Side-chain changes in a nanobody against a Nocardiaceae N-acetyltransferase

The target was an N-acetyltransferase from Nocardiaceae: MNYATVESGAPGSTAPATGPAVCVVDSPPHERYELWVGGDLVGILGYQRDSAARSGDVLTLLHTVVREDRGGRGWAAVLVREVLDRARREGTRIRPVCTYVRRFLGMHTEYLDLLDEQGV

The starting binder was a nanobody (VHH) of 117 residues: QWQLVESGGGLVQAGGSLRLSCTASGFTLSTFAVGWYRQTAGNEREWVAFIDSDGSPEYADSVKGRFTISRDNAKNTVYLQMNSLKPEDTAVYYCAAVNFRRLTISWGQGTPVTVSS

The two are predicted to dock like this:
């Protein structure tokens, strides 16, 4: 039980032991990316990974949650951008279920190439 | 054939209005998110407006209050109403339809808009 809710100020995950003040950490046991700011868990991006796909890895992005007391600072965009940048570096395709990620992709078309393209 | 066609562009004086249309043929647009984008020569395509399949709109800061995106699923069409046009709005306007469940994207061929001072 490592990931209790943190929205009330109590951390639900292990903070990085060392590293930069702002970082994104992959947490495979909880199937999420975590945004840490100054030792605080500020946001998460939940996912489901399918590594057996015929065309390579596919990462389904399910939900984005940022602490309300930390909102308005663009933290969701920081988290989503880093996850998409990592997917590009890894050659991973994405499947955005999360409404925030869908809107982000519409606003930042440089990331649309990450979709598992079928053509229309 | 599956196509996405923009129309409604043209030449207009500053302060004027145009309405662009993005019409799908060969597929149903209602399950797609649709974005409008614009491009000038030698530059990257700039996002203008976006409407998800649920009808929720978003706008670039440069066009908020002047442009309105809307969808009419019965006509298989998404519109961009452009008011209070400025010379810096001059560009080729493209629409794109994205089905996030099928992971597909379709681009139109573009419709030029020229705003003269």
């Amino acid at each position: 039980m490592n990931y209790a809710t943190v929205e009330s100020g109590a951390p639900g995950s292990t903070a990085p032991a060392t590293g930069p003040a702002v970082c994104v950490v992959d947490s495979p046991p909880h199937e999420r990316y975590e945004l840490w700011v100054g030792g605080d868990l500020v946001g998460i991006l939940g996912y489901q990974r399918d590594s057996a796909a015929r065309s390579g890895d596919v990462l389904t992005l399910l939900h984005t949650v940022v602490r309300e007391d930390r909102g308005g600072r663009g933290w969701a965009a920081v988290l989503v951008r880093e996850v998409l940048d990592r997917a590009r570096r890894e050659g991973t395709r994405i499947r955005p279920v999360c409404t925030y990620v869908r809107r982000f992709l519409g606003m930042h078309t440089e990331y649309l190439d990450l979709l598992d393209e079928q053509g229309v | 054939q599956w196509q996405l066609v923009e129309s409604g562009g043209g030449l207009v004086q500053a302060g004027g209005s145009l309405r662009l249309s993005c019409t799908a043929s060969g597929f149903t647009l209602s399950t797609f998110a649709v974005g409008w984008y614009r491009q000038t020569a030698g530059n990257e395509r700039e996002w203008v407006a976006f409407i998800d399949s649920d009808g929720s709109p978003e706008y670039a800061d440069s066009v908020k209050g002047r442009f309105t995106i809307s969808r009419d699923n019965a006509k298989n069409t998404v519109y961009l109403q452009m008011n209070s046009l400025k010379p810096e709005d001059t560009a080729v306007y493209y629409c794109a339809a994205v089905n996030f469940r099928r992971l597909t994207i379709s681009w139109g061929q573009g419709t030029p808009v020229t705003v003269s001072s």

The site comprised a helical stretch of the target from R102 to L112, a strand surface formed by V58 and R93 to P96, and the C-terminal tail from L115 to V120. Residues are numbered sequentially along each chain, not by an antibody scheme. All structures and changes in binding described here were computed, and none was measured.

In the starting model, binder framework residues Y37 and W47 and CDR2 residues F50 and E58 faced the helical stretch. CDR3 reached across strand, helix and tail, while binder W2 and F27 lay against target V120. Each candidate was made from the running best and compared with it.

The first candidate, F32Y in CDR1, underperformed the starting design in silico. The phenylalanine had made no steady contact with the target, yet adding a hydroxyl to its ring left the complex without a reliable pose. The contacts did not explain the loss, and the starting design stayed the running best.

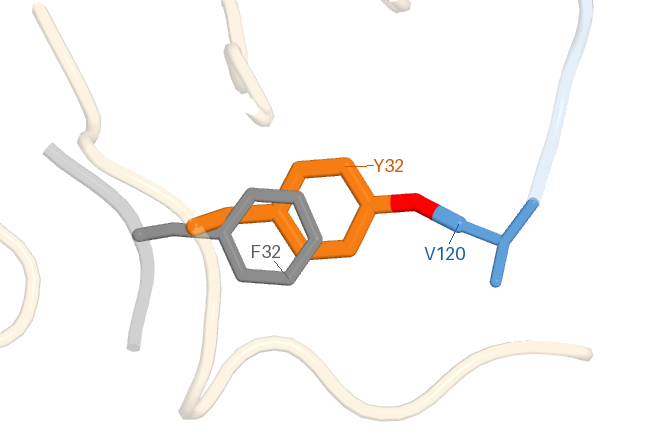
Binder mutation F32Y is shown with target V120, with the old side chain in gray, the new one in orange and the target residue in blue. The close-ups each come from a single predicted structure, whose polar contacts are dashed; the text counts only contacts that most of the models share.

Predicted binding was weaker with F100I/R101K/R102N in the binder's CDR3. Binder F100 had rested against target P96, R102, L105 and L115, whereas neither replaced arginine had a steady partner. The candidate could not be placed with confidence. Lost ring packing may have contributed, but the three mutations were not separated.

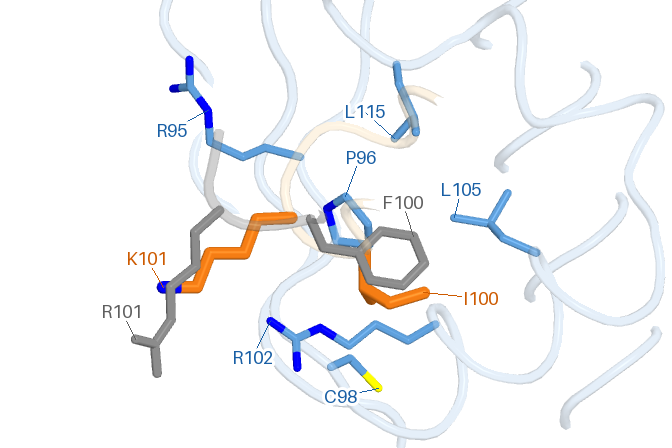
F100I and R101K are laid onto the earlier pose beside target R95, P96, R102, L105 and L115.

F27L, in CDR1, outperformed the starting design in silico by a wide margin. The phenylalanine had touched target V120, while the smaller leucine had no lasting contact. The pose shifted, bringing binder W2 against target Q118, binder Y37 against target L112 and binder V98 against target L115. Removing the ring probably let the nanobody settle better across the site. This candidate became the running best.

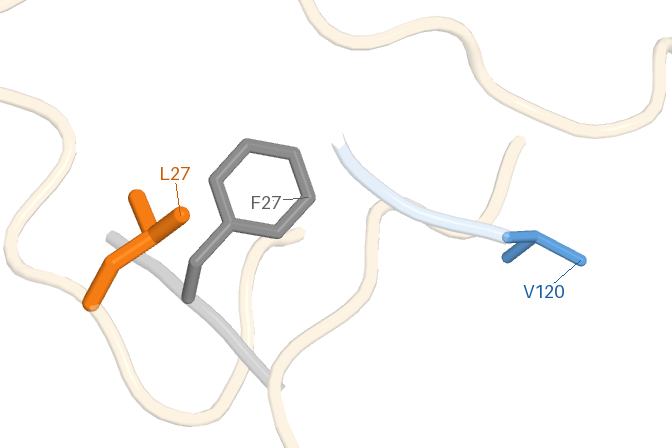
F27L is shown with target V120.

With A33Y, also in CDR1, predicted binding was much weaker. The alanine had no steady partner, and the tyrosine reached target G106. Binder W47 and F100 also gained packing, but the contacts that had arrived with F27L disappeared. The bulky ring seemed to gain a local contact at the expense of the wider fit, and alanine was retained.

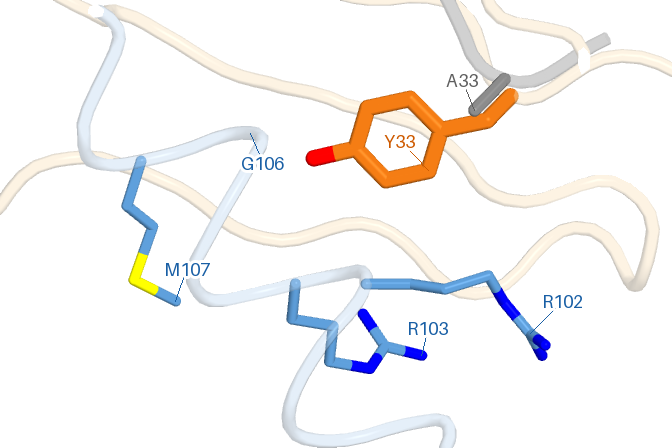
A33Y is shown with target R102, R103, G106 and M107.

The CDR2 mutation E58G underperformed badly in silico. The glutamate had formed a salt bridge with target R103 and packed against both that arginine and target M107. Glycine offered neither a charge nor a side chain, which plausibly explained why no dependable pose emerged.

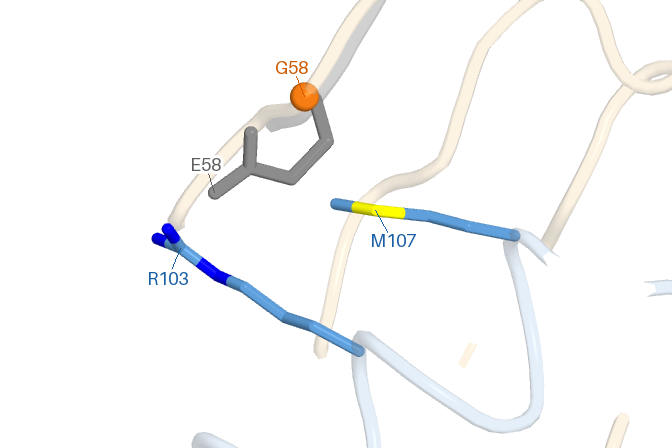
E58G is shown with target R103 and M107.

E58R, at the same position, gave far weaker predicted binding and an uncertain pose. Arginine kept a long side chain but put a positive charge where the partner of target R103 had been. Together, the two substitutions suggested that length alone was insufficient and that the negative charge mattered.

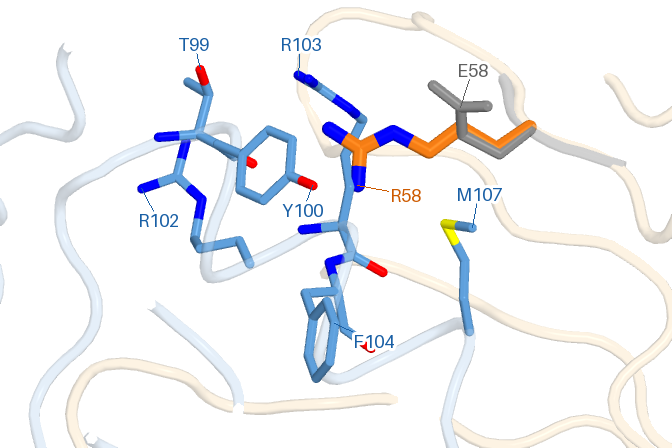
E58R is laid onto the earlier pose near target R102, R103, F104 and M107.

The next candidate, F32Y/V98I/L103M, outperformed the running best in silico. In CDR3, isoleucine 98 kept the valine's contact with target L115. Methionine 103 retained the leucine's packing against target I94, R95 and L115 and its backbone hydrogen bond with target D116, while exchanging target R93 for P96. Binder Y32 had no steady contact. A better hydrophobic fit was a reasonable inference, although no single mutation could be credited. All three were carried forward, including F32Y, which had been unfavorable alone in the starting design.

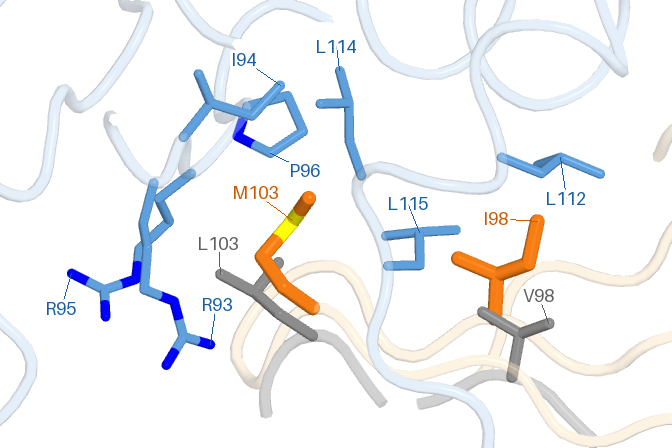
L103M and V98I are shown with target R93, I94, R95, P96 and L115.

V34I/S56R/F100M, with a mutation in each CDR, made predicted binding much weaker. Binder position 34 had no steady contact before or after. The new arginine at 56, replacing a serine with no partner, lay close to target R103. The pose was different, and binder M100 packed on target R103 and made a backbone hydrogen bond to target R102, where the phenylalanine had covered target P96, R102 and L105. Repulsion between like charges was a plausible cause, but this candidate did not isolate it.

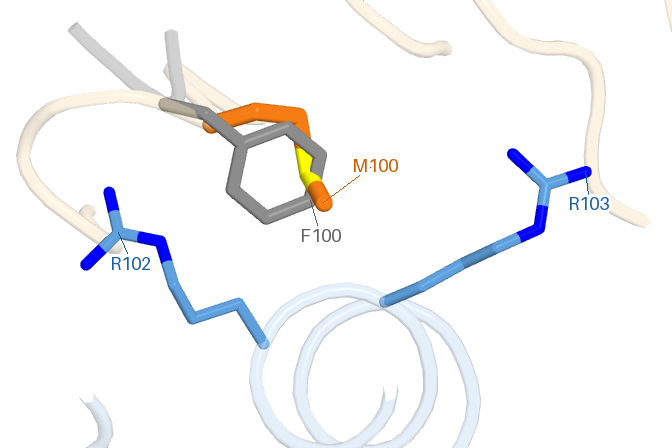
F100M is shown with target R102 and R103, with the old binder laid onto the new pose.

S106V, at the end of CDR3, underperformed by a large margin in silico. The serine had only grazed target Q118, and the valine had no stable contact. Binder F100 gained packing on target L115, but binder I98 lost it. Also lost were the salt bridge from binder D52 to target R102 and the backbone hydrogen bond from binder M103 to target D116. The branched side chain may have disturbed how CDR3 lay along the tail.

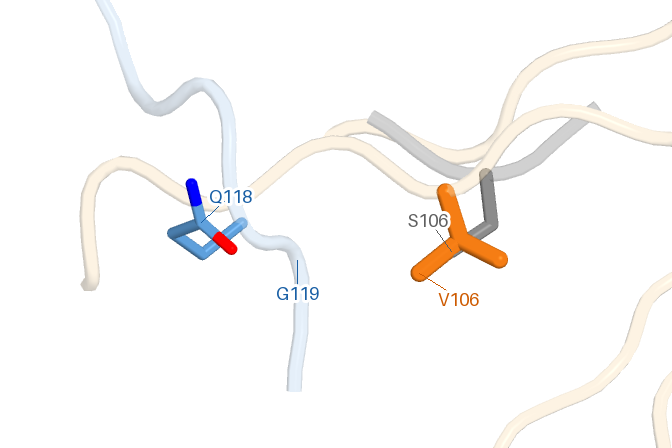
S106V is shown with target Q118 and G119.

Predicted binding was far weaker after D52N in CDR2. The aspartate had formed a salt bridge with target R102, and with asparagine the model found no convincing pose. Because the two side chains are nearly the same size and shape, the result pointed to charge as the important property.

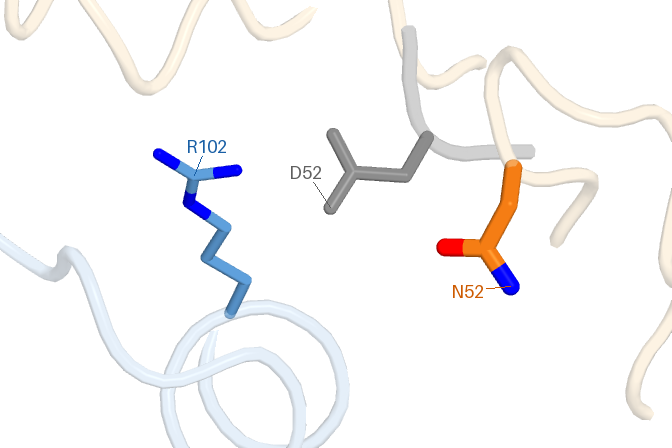
D52N is shown with target R102.

F100M on its own gave stronger predicted binding. Methionine kept the packing against target P96 and R102 and gave up target L105. In CDR2, binder S53 gained a hydrogen bond to target R102, and binder S56 gained one to target R103. The slimmer, more flexible side chain may have let CDR2 engage these arginines more closely. The candidate became the running best, showing that a mutation from an unfavorable combination could still be useful alone.

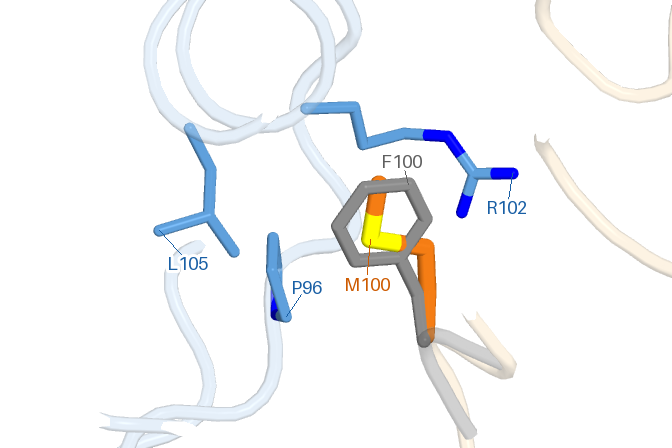
F100M is shown with target P96, R102 and L105.

The CDR3 combination M100L/M103L/S106G greatly underperformed in silico and had no reliable pose. Binder M100 had packed against target P96 and R102, binder M103 against target V58 and R93 to I94 and R95, and binder S106 had brushed target Q118. Branched leucines might have fitted less well, or glycine might have loosened the loop, but their effects could not be told apart.

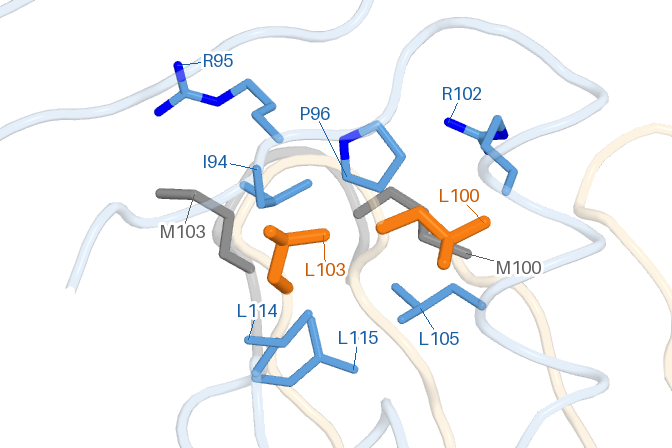
M103L and M100L are laid onto the earlier pose beside target I94, R95, P96, R102 and L115.

With M100W, predicted binding was weaker. Tryptophan kept the contacts with target P96 and R102 and added target L105, but binder F50 lost its packing on target R102 and binder S53 lost its hydrogen bond to it. Like phenylalanine, it reached further across the helix than methionine yet ranked lower, suggesting that a ring here hindered CDR2.

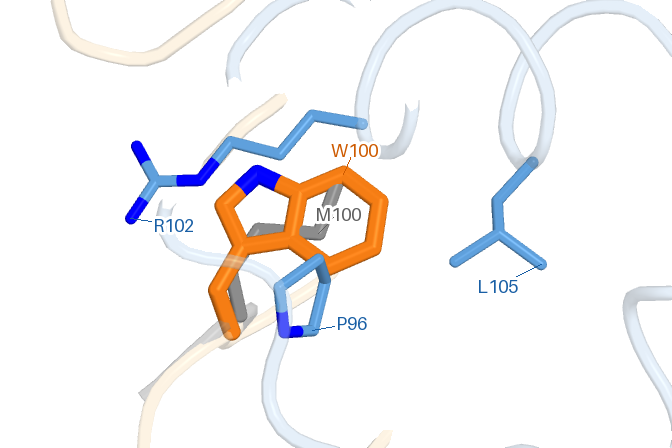
M100W is shown with target P96, R102 and L105.

S56T, in CDR2, underperformed heavily in silico. The serine had been hydrogen-bonded to target R103. Threonine preserved the hydroxyl, yet the complex could not be modelled with confidence. Its extra methyl group may have crowded the site or turned the hydroxyl away.

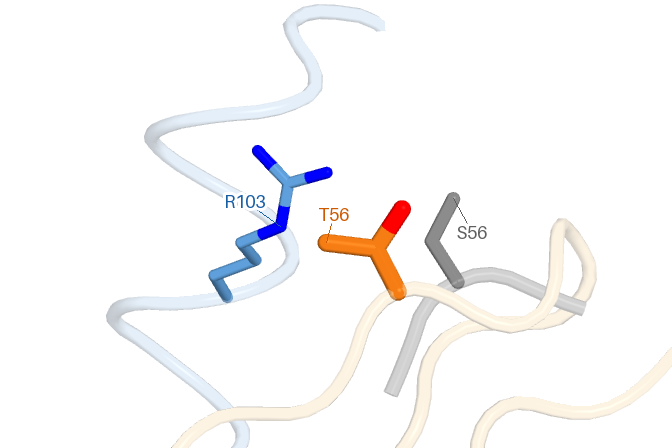
S56T is shown with target R103.

The CDR3 mutation T104L led to much weaker predicted binding. The threonine had rested against target Q118, between binder M103 and I105, whose backbones were hydrogen-bonded to the tail. A larger, wholly nonpolar side chain may have upset that pairing, although there was no trustworthy pose to confirm it.

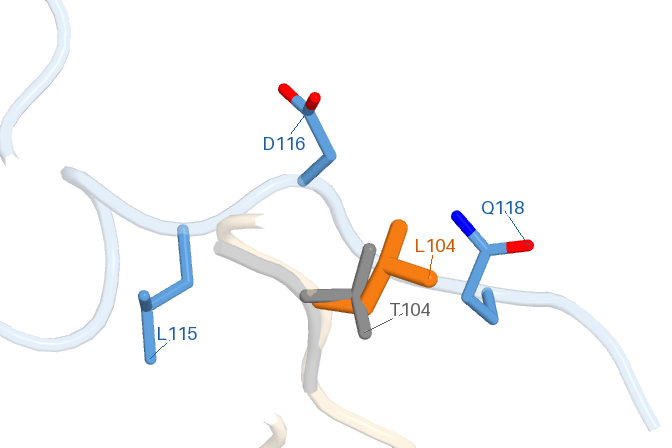
T104L is laid onto the earlier pose beside target L115, D116 and Q118.

S53G/I105L/S106R underperformed the running best by a wide margin in silico, and its placement was uncertain. Glycine removed the hydroxyl of binder S53, which had been bonded to target R102. Leucine reshaped binder I105, which had packed on target L112, L115 and E117 and paired its backbone with target D116 and Q118. Arginine added bulk and charge where serine had skimmed target Q118. Any of these could have contributed.

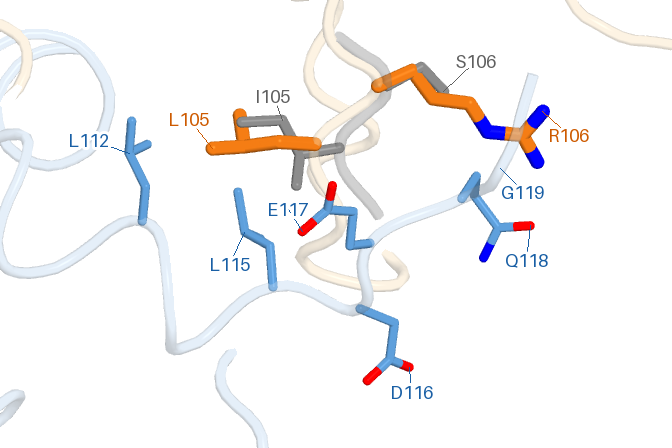
I105L and S106R are laid onto the earlier pose beside target L112 and L115 to G119.

For M103Y, predicted binding was far weaker. The methionine had fitted against target V58, R93, I94 and R95 while its backbone bonded to target D116. Tyrosine produced no credible pose. Both leucine and methionine had been accommodated here, so the broad, rigid ring was probably a poor match for this surface.

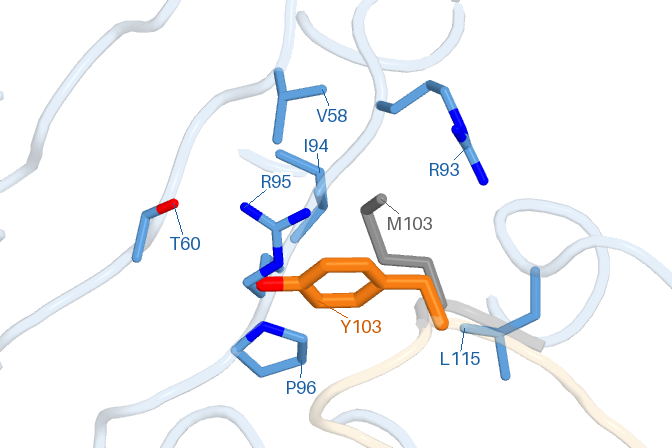
M103Y is laid onto the earlier pose beside target V58, R93 to P96 and L115.

The best design overall carried F27L/F32Y/V98I/F100M/L103M. It had a confidently modelled interface and far stronger predicted binding than the start. Its sequence was: QWQLVESGGGLVQAGGSLRLSCTASGLTLSTYAVGWYRQTAGNEREWVAFIDSDGSPEYADSVKGRFTISRDNAKNTVYLQMNSLKPEDTAVYYCAAINMRRMTISWGQGTPVTVSS

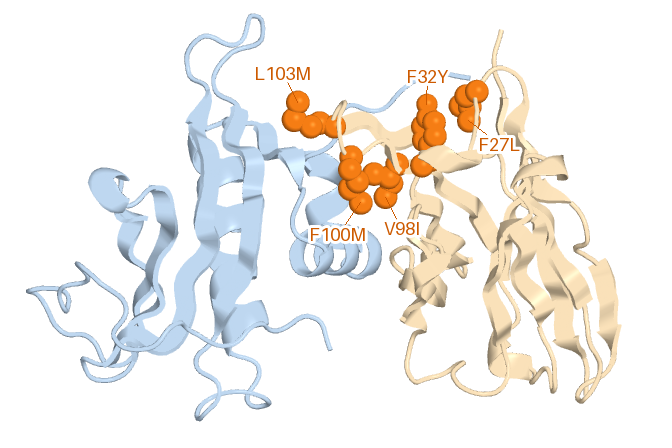
The final complex is shown with the target in pale blue, the binder in pale orange and the side chains that differ from the start as orange spheres.

Against the target's helical stretch, the predictions favored acidic binder residues, D52 opposite target R102 and E58 opposite target R103, supported by small serines at 53 and 56. The aromatic binder residues Y37, W47 and F50 packed alongside them, though these were never varied. Across the strand and tail, the predictions favored nonaromatic hydrophobic side chains in CDR3, with flexible methionines at 100 and 103 and isoleucines at 98 and 105 in the best design. The backbones of binder 103 and 105 paired with the tail, with threonine at 104 and serine at 106 beside them. In CDR1, leucine was preferred to phenylalanine at 27.

The predictions argued against removing either acidic charge, placing a positive side chain near target R103, putting large rings at binder 33, 100 or 103, and enlarging the small polar residues at binder 56, 104 or 106. They favored side chains that let CDR2 hold the target's two arginines while CDR3 stayed paired with its tail, even when that meant giving up a local contact.